A nanobody against a Copia-like retrotransposon domain

A glutamate stands on a helix among leucines and tryptophans, a negative charge in oily surroundings. It marks the site studied here, on the Retrotransposon Copia-like N-terminal domain-containing protein from Pentapetalae. All structures and changes in binding come from computer modelling of the interface, and none is measured.

Target sequence: MTGKEKTSPKFEDPNHPLYLHHSDHPGVVLVSQPLAEDNYSTWSRAMMMALRAKNKVGFVDGSLEKPGSSSADELQQWNRCNDMVKSWLLNSLSREIAPSVIYCDLALEIWALEIWVELKERF

Starting nanobody, the binder: QVQLQESGGGLVQAGGSLRLSCAASGSNISTSLNGWYRQAPGKQREFVAISIRDFKQYAGSVKGRFTISRDNAKNTVYLQMNSLEPEDTAVYYCNVLQRGGRYWGQGTQVTVSA

The predicted pose of the binder on its target:
């Protein structure tokens, strides 16, 4: 019917960059060693491999842009994916680091946290 | 207290350029995550650019046209905006993210006429 707009299940396509597998949830632990002061290089490589396997690297390298508000369905799904990647990154941080990143809006901001691990100084 | 003051906004014709500045006090920008966001009338605030150390990322709509940079001696973050389009019209906010919080400037208006 030409007058009917149905919510397309395009985000259910496993090859779509905004696809989320049903086993993807905020509690998933993607790396065996949480990020701490001495292991950034190992942690970042392991996390990048995990994100690549989930087709979510675009959320940390900026290549998958946040859609404009005029694309409401795509924006909503993008936000859902961004929040999922944020949760995975948070779960991979030590208890000392995680509170510092709760103010990040974007997964790519958390990904840039190398400098935050080095900024152990009190403010 | 962290305080941020933007400047450099204004009215410019399409194709023109502006350089926004964000002077910070109470925070060392060389060791914080620095960003620019914008909000057009009736729209949500949106990401424009971020920088921390050598890491930089841009929204796709501005990549290649906008450049974030900083001057550590002046404790100031910049946004160089080239090839401006009417769609870039918005209030631009600078932002500092550090341990303990996220801090915003007051915003500076950029208006791009056709």
């Amino acid at each position: 019917m030409t007058g009917k707009e149905k919510t397309s299940p395009k985000f259910e396509d496993p090859n779509h960059p905004l696809y989320l597998h049903h086993s993807d949830h905020p509690g998933v632990v993607l790396v065996s060693q949480p990020l701490a002061e001495d292991n950034y290089s190992t942690w970042s490589r392991a996390m990048m491999m995990a994100l690549r396997a989930k087709n979510k690297v675009g959320f940390v390298d900026g290549s998958l842009e946040k859609p404009g508000s005029s694309s409401a369905d795509e924006l909503q799904q993008w936000n859902r994916c961004n929040d999922m990647v944020k949760s995975w990154l948070l779960n991979s941080l030590s208890r000392e680091i995680a509170p510092s990143v709760i103010y990040c809006d974007l997964a790519l901001e958390i990904w840039a946290l190398e400098i935050w691990v080095e900024l152990k100084e009190r403010f | 207290q962290v305080q941020l003051q933007e400047s450099g906004g204004g009215l410019v014709q399409a194709g023109g350029s502006l350089r926004l500045s964000c002077a910070a006090s109470g925070s060392n920008i060389s060791t914080s995550l620095n960003g620019w966001y914008r909000q057009a009338p009736g729209k949500q605030r949106e990401f424009v650019a971020i920088s921390i150390r050598d890491f930089k990322q841009y929204a796709g709509s501005v990549k290649g046209r906008f450049t974030i940079s900083r001057d550590n001696a002046k404790n100031t973050v910049y946004l160089q905006m080239n090839s401006l389009e009417p769609e870039d019209t918005a209030v631009y906010y600078c932002n500092v993210l550090q341990r303990g919080g996220r801090y915003w400037g007051q915003g500076t208006q950029v208006t791009v006429s056709a």

Residues are numbered sequentially along each chain, without an antibody numbering scheme. That glutamate is the target's Glu109, initially met by the binder's Leu33, Tyr37 and Arg102. Each candidate carries one or more replacements in the binder and is compared with the parent, the best design so far.

1. Q: Is predicted binding to the target enhanced by Q98D?
A: No, it is essentially unaltered. This CDR3 position makes no steady target contact as glutamine or aspartate, so the new charge has no obvious partner. Elsewhere, the binder's Arg53 settles against target Trp116, and its Arg99 loses a hydrogen bond to target Ser100. The parent stays.

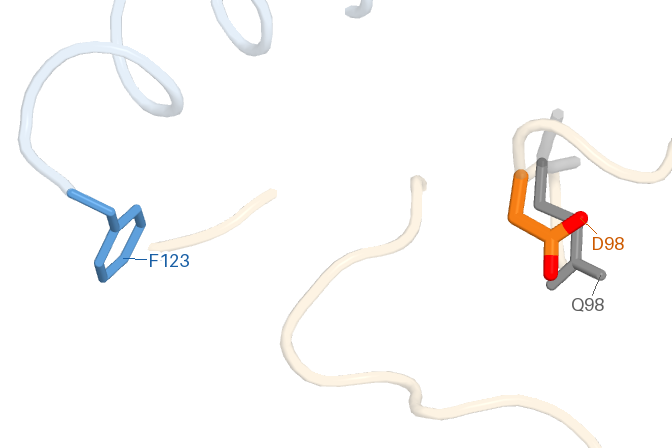
Q98D is shown with target Phe123, with the old side chain gray, the new one orange and target residues blue. Throughout, dashed lines are the polar contacts of just the one model drawn; the text counts only contacts that most of the models share.

2. Q: Would I52S be a gain or a loss for predicted binding?
A: Neither one. In CDR2, Ile52 lies against the target's Ala112 and Trp116, whereas the smaller serine meets Ile115. The binder's Phe55 and Gln57 pick up target Trp111 and Gly62, which may offset the loss, though CDR3 gives up contacts with target Tyr103 and Ser100. The replacement is not kept.

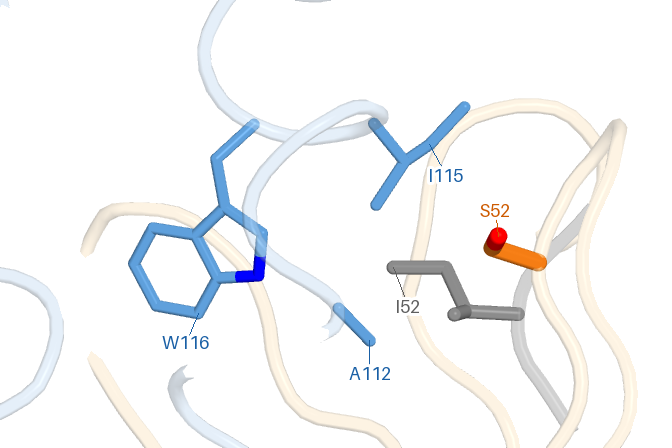
I52S is shown with target Ala112, Ile115 and Trp116.

3. Q: Put plainly, do T31V, I50F and G101A together help or harm predicted binding?
A: They harm it greatly, and the model cannot place the candidate with confidence. In the parent, CDR1's Thr31 has no steady contact, CDR2's Ile50 rests on target Leu108, and CDR3's Gly101 grazes target Tyr103. Phenylalanine might crowd Leu108, or alanine might restrict the loop, but no single cause can be picked out. All three are dropped.

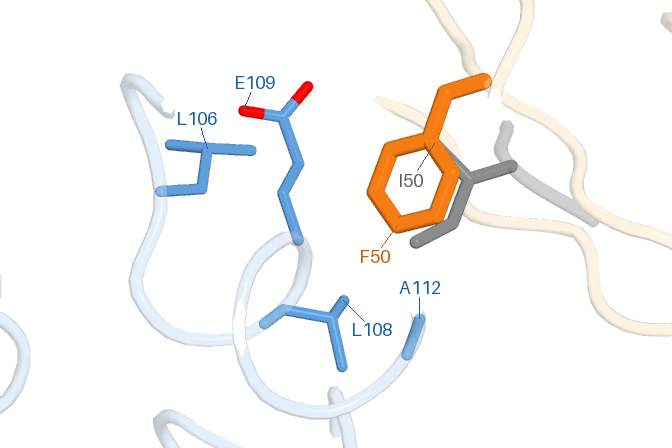
I50F is shown with target Leu106, Leu108, Glu109 and Ala112.

4. Q: Could F55R cost the binder some of its modelled grip?
A: No, the predicted grip stays about as before. CDR2's Phe55 covers target Ala112, while arginine only brushes target Tyr40 and Ile115. The binder's Gln57 and Arg99 also lose contacts with target Asp61 and Ser100. These losses cost little, suggesting that the ring is dispensable. The parent stays.

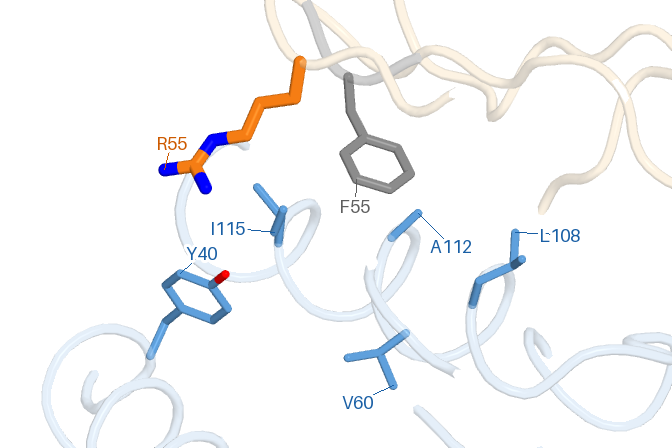
F55R is shown with target Tyr40, Val60, Leu108, Ala112 and Ile115.

5. Q: Before I order R102Y, is it expected to bind better or worse than the parent?
A: Worse; predicted binding drops, and no reliable pose emerges. CDR3's Arg102 forms salt bridges with the target's Asp105 and Glu109 and a hydrogen bond to the backbone of its Tyr103. Neutral tyrosine cannot pair with those acids in the same way, which probably explains the drop. Arginine is retained.

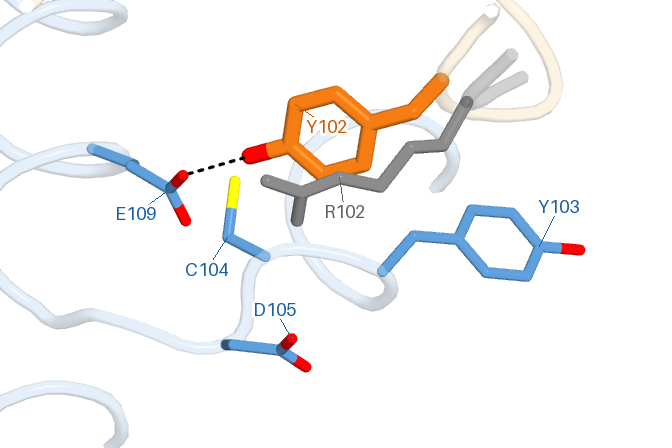
R102Y is shown with target Tyr103, Cys104, Asp105 and Glu109.

6. Q: Is predicted binding enhanced by I29V, L97I and G100R together?
A: Yes, enhanced. CDR1 position 29 has no steady contact before or after. In CDR3, Leu97 lies on target Tyr103 and Cys104, while isoleucine lies on Ser100 and Cys104. Gly100 only skims target Tyr103, but Arg100 hydrogen-bonds to it through its own backbone. The binder's Arg99 now bonds to target Ser100 through its backbone, and its Glu46 comes near the like-charged target Glu65. A better-seated CDR3 is plausible, although the credit cannot be divided. This candidate becomes the parent.

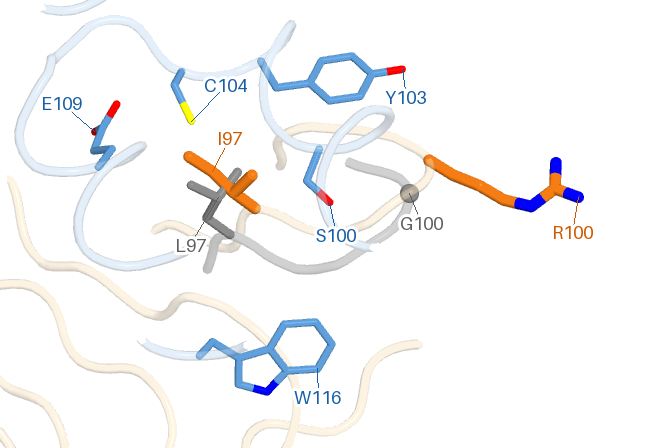
L97I and G100R are shown with target Ser100, Tyr103, Cys104, Glu109 and Trp116.

7. Q: Would I97A be a gain or a loss for predicted binding?
A: A large loss, with no dependable pose. The binder's Ile97 fits against target Ser100 and Cys104. Alanine's lone methyl group probably leaves that space unfilled and the CDR3 loop poorly supported. Isoleucine stays.

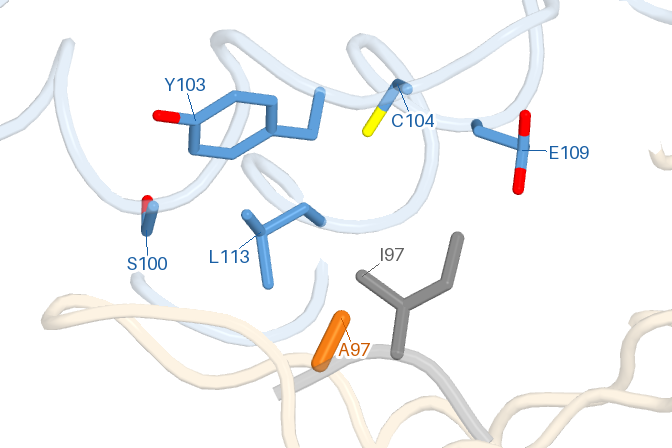
I97A is shown with target Ser100, Tyr103, Cys104, Glu109 and Leu113.

8. Q: Do R100S, G101A and R102S together help or harm predicted binding?
A: They harm it severely, leaving the pose uncertain. In the parent, all three CDR3 residues meet target Tyr103, and Arg102 also pairs with target Asp105 and Glu109. Losing those salt bridges is a likely contributor, in line with R102Y. However, a second positive charge also goes, and G101A recurs from candidate 3, so the cause is not isolated. None is kept.

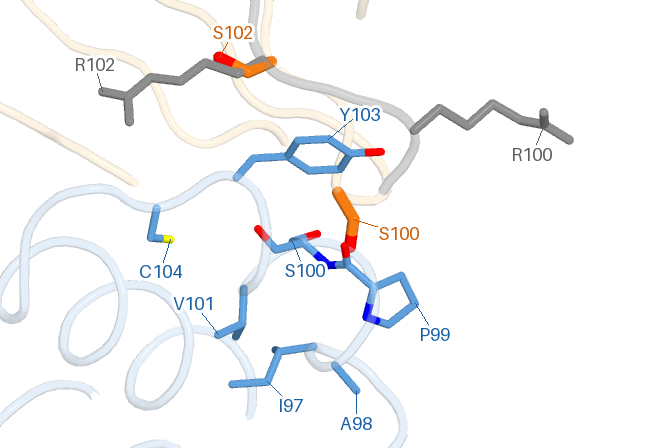
R102S and R100S, laid onto the parent's pose, are shown with target Ile97, Ala98, Pro99, Ser100, Val101, Tyr103 and Cys104.

9. Q: Could I97F cost the binder some of its modelled grip?
A: Yes, the predicted grip loosens. Phenylalanine keeps target Cys104 but trades Ser100 for Tyr103 and Glu109. The binder's Leu33 shifts from target Glu109 to Ala112, and its Ile52 loses Ala112. The ring seems too bulky to fit without disturbing its neighbors, so the parent stays.

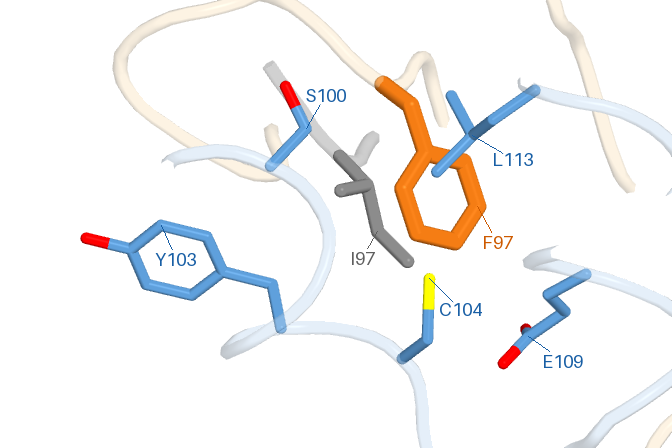
I97F is shown with target Ser100, Tyr103, Cys104, Glu109 and Leu113.

10. Q: If I order R53Y, A59L and I97L together, should I expect better or worse binding?
A: Worse; predicted binding falls. In CDR2, Tyr53 keeps arginine's contacts with target Trp116 and Leu119, and Leu59 keeps alanine's with target Glu65. Leu97 touches target Tyr103, Cys104 and Leu113 but leaves Ser100, which the binder's Arg99 now packs against. The binder's Gly60 loses backbone hydrogen bonds to target Gly62 and Glu65, and its Ile52 loses target Ala112. Extra bulk at 59 may displace Gly60, but any of the three could be responsible. All are dropped.

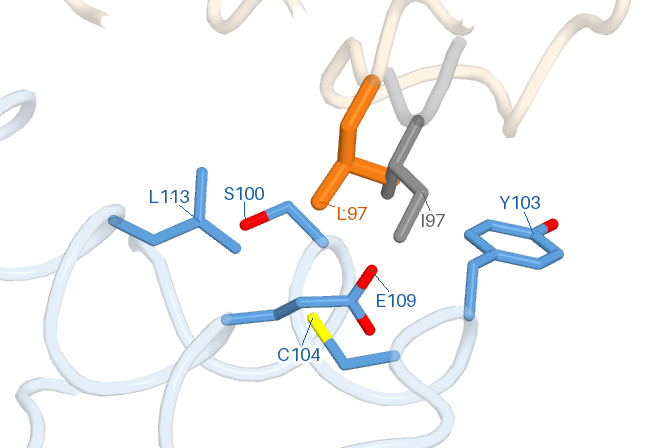
I97L is shown with target Ser100, Tyr103, Cys104, Glu109 and Leu113.

11. Q: Is predicted binding enhanced by R99P?
A: Yes, it improves. The binder's Arg99 rests on target Pro99 and hydrogen-bonds with target Glu96 and Ser100. Proline makes only glancing contact with target Pro99, Ser100 and Tyr103, and the binder's Arg100 loses its backbone bond to Tyr103. The contacts do not explain the gain; proline may stiffen CDR3 in a useful shape. This candidate becomes the parent.

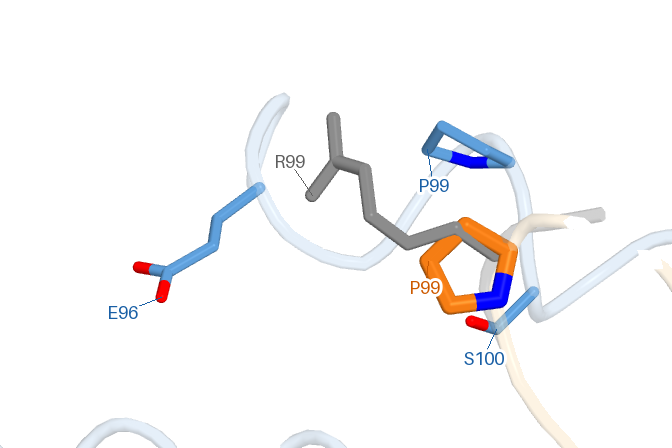
R99P is shown with target Glu96, Pro99 and Ser100.

12. Q: Would F55Y be a gain or a loss for predicted binding?
A: Neither one. Both rings lie on target Ala112 and Ile115, and the added hydroxyl finds no steady partner. The binder's Gln57 loses a hydrogen bond to the backbone of target Val60, at little apparent cost. As with F55R, the position appears tolerant. Phenylalanine stays.

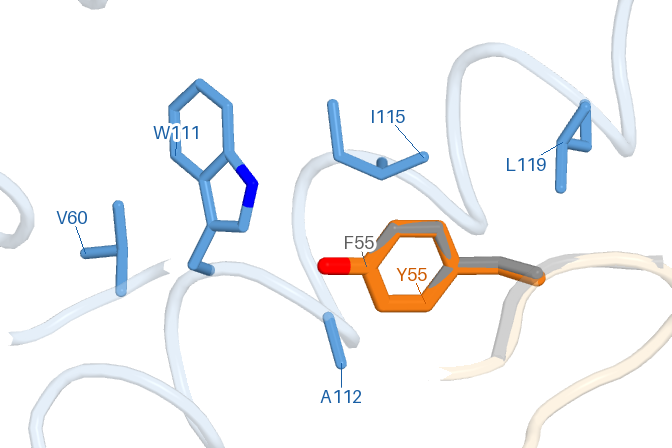
F55Y is shown with target Val60, Trp111, Ala112, Ile115 and Leu119.

13. Q: Does R53G help or harm predicted binding?
A: It helps. The binder's Arg53 leans on target Trp116, which glycine scarcely reaches, while its Ile97 gains target Tyr103. Removing a long, charged side chain may let the binder settle more comfortably, or glycine may ease the CDR2 turn. This candidate becomes the parent.

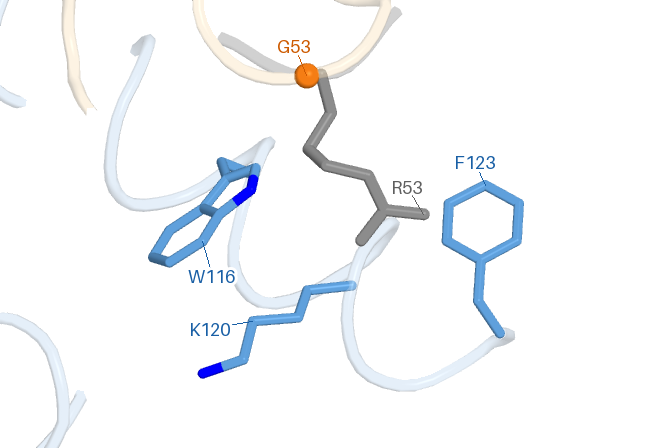
R53G is shown with target Trp116, Lys120 and Phe123.

14. Q: Could D54E, Y58I and R102P together cost the binder some of its modelled grip?
A: Yes, the predicted grip weakens. In CDR2, position 54 still has no steady contact, and 58 still only brushes target Asp61 and Gly62. Pro102 keeps touching target Tyr103 but loses arginine's hydrogen bond and both salt bridges. Elsewhere, binder Phe55 gains target Trp111, while binder Glu46 and Ala59 leave target Glu65. The missing salt bridges are the likeliest cause, though R102P is not tested alone. The parent stays.

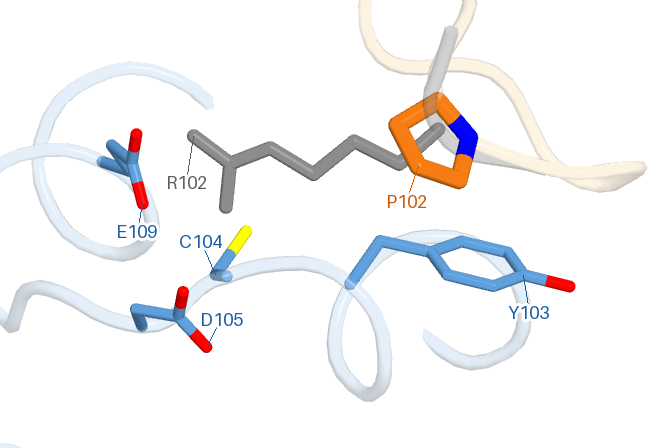
R102P is shown with target Tyr103, Cys104, Asp105 and Glu109.

15. Q: Before I order I97Q, is it expected to bind better or worse than the parent?
A: Far worse; predicted binding drops, and the model settles on no convincing pose. The binder's Ile97 nestles among target Ser100, Tyr103 and Cys104. Glutamine has ample length, but its polar amide probably suits this sheltered spot poorly. Isoleucine stays.

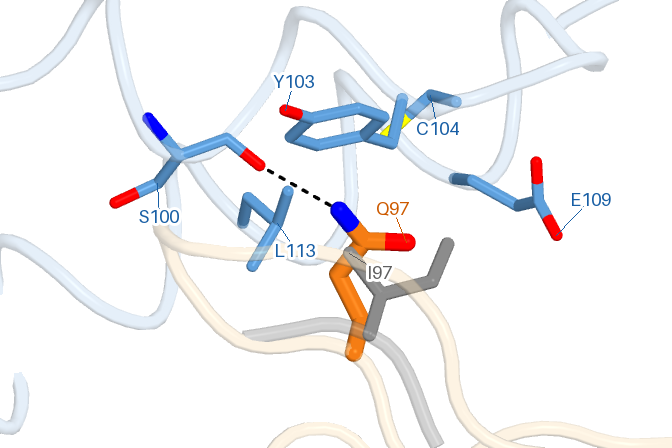
I97Q is shown with target Ser100, Tyr103, Cys104, Glu109 and Leu113.

16. Q: Is predicted binding enhanced by I50Y?
A: No, diminished. Tyrosine keeps isoleucine's contact with target Leu108 and adds Ala112. The binder's Leu33 also gains target Ala112, while its Phe55 loses it. Binder Ile97 shifts from target Tyr103 to Glu109, and Arg100 regains its backbone bond to Tyr103. Despite the new contacts, the ring seems to push neighbors into a poorer fit. The replacement is dropped.

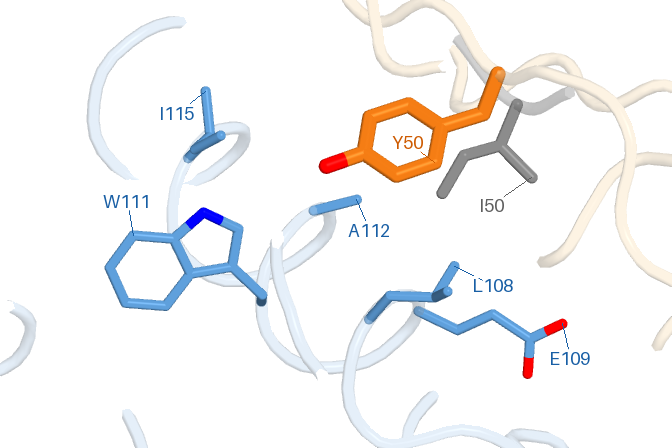
I50Y is shown with target Leu108, Glu109, Trp111, Ala112 and Ile115.

The best design overall is candidate 13, carrying I29V, R53G, L97I, R99P and G100R. Its predicted binding is far better than the starting nanobody's, and its modelled interface is moderately confident.

Final sequence: QVQLQESGGGLVQAGGSLRLSCAASGSNVSTSLNGWYRQAPGKQREFVAISIGDFKQYAGSVKGRFTISRDNAKNTVYLQMNSLEPEDTAVYYCNVIQPRGRYWGQGTQVTVSA

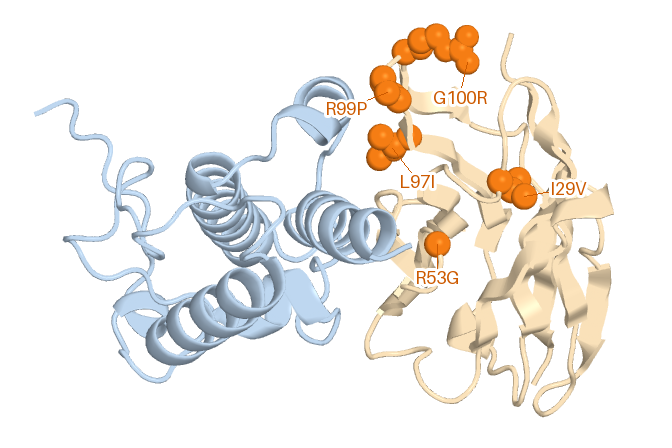
The final complex is shown with the target pale blue, the binder pale orange and the side chains that differ from the start as orange spheres.

What does this target want from a binder? The predictions favor arginine at binder position 102, facing target Asp105 and Glu109, and a medium-sized, branched, nonpolar side chain at 97, against target Ser100, Tyr103 and Cys104. Isoleucine serves best among those tried, though its advantage over leucine is never isolated. They also favor isoleucine at binder position 50, on target Leu108, with proline at 99 and glycine at 53, both of which touch the target only lightly.

The final model draws further support from binder Leu33 and Tyr37 at target Glu109, binder Phe47 on target Leu106 and Leu108, and binder Gly60 and Ser61 hydrogen-bonded to target Glu65, although none of these is varied. Binder positions 52, 55 and 98 tolerate the replacements tried. The predictions argue against removing the arginine at 102, placing aromatic rings at 50 or 97, and making 97 tiny or polar.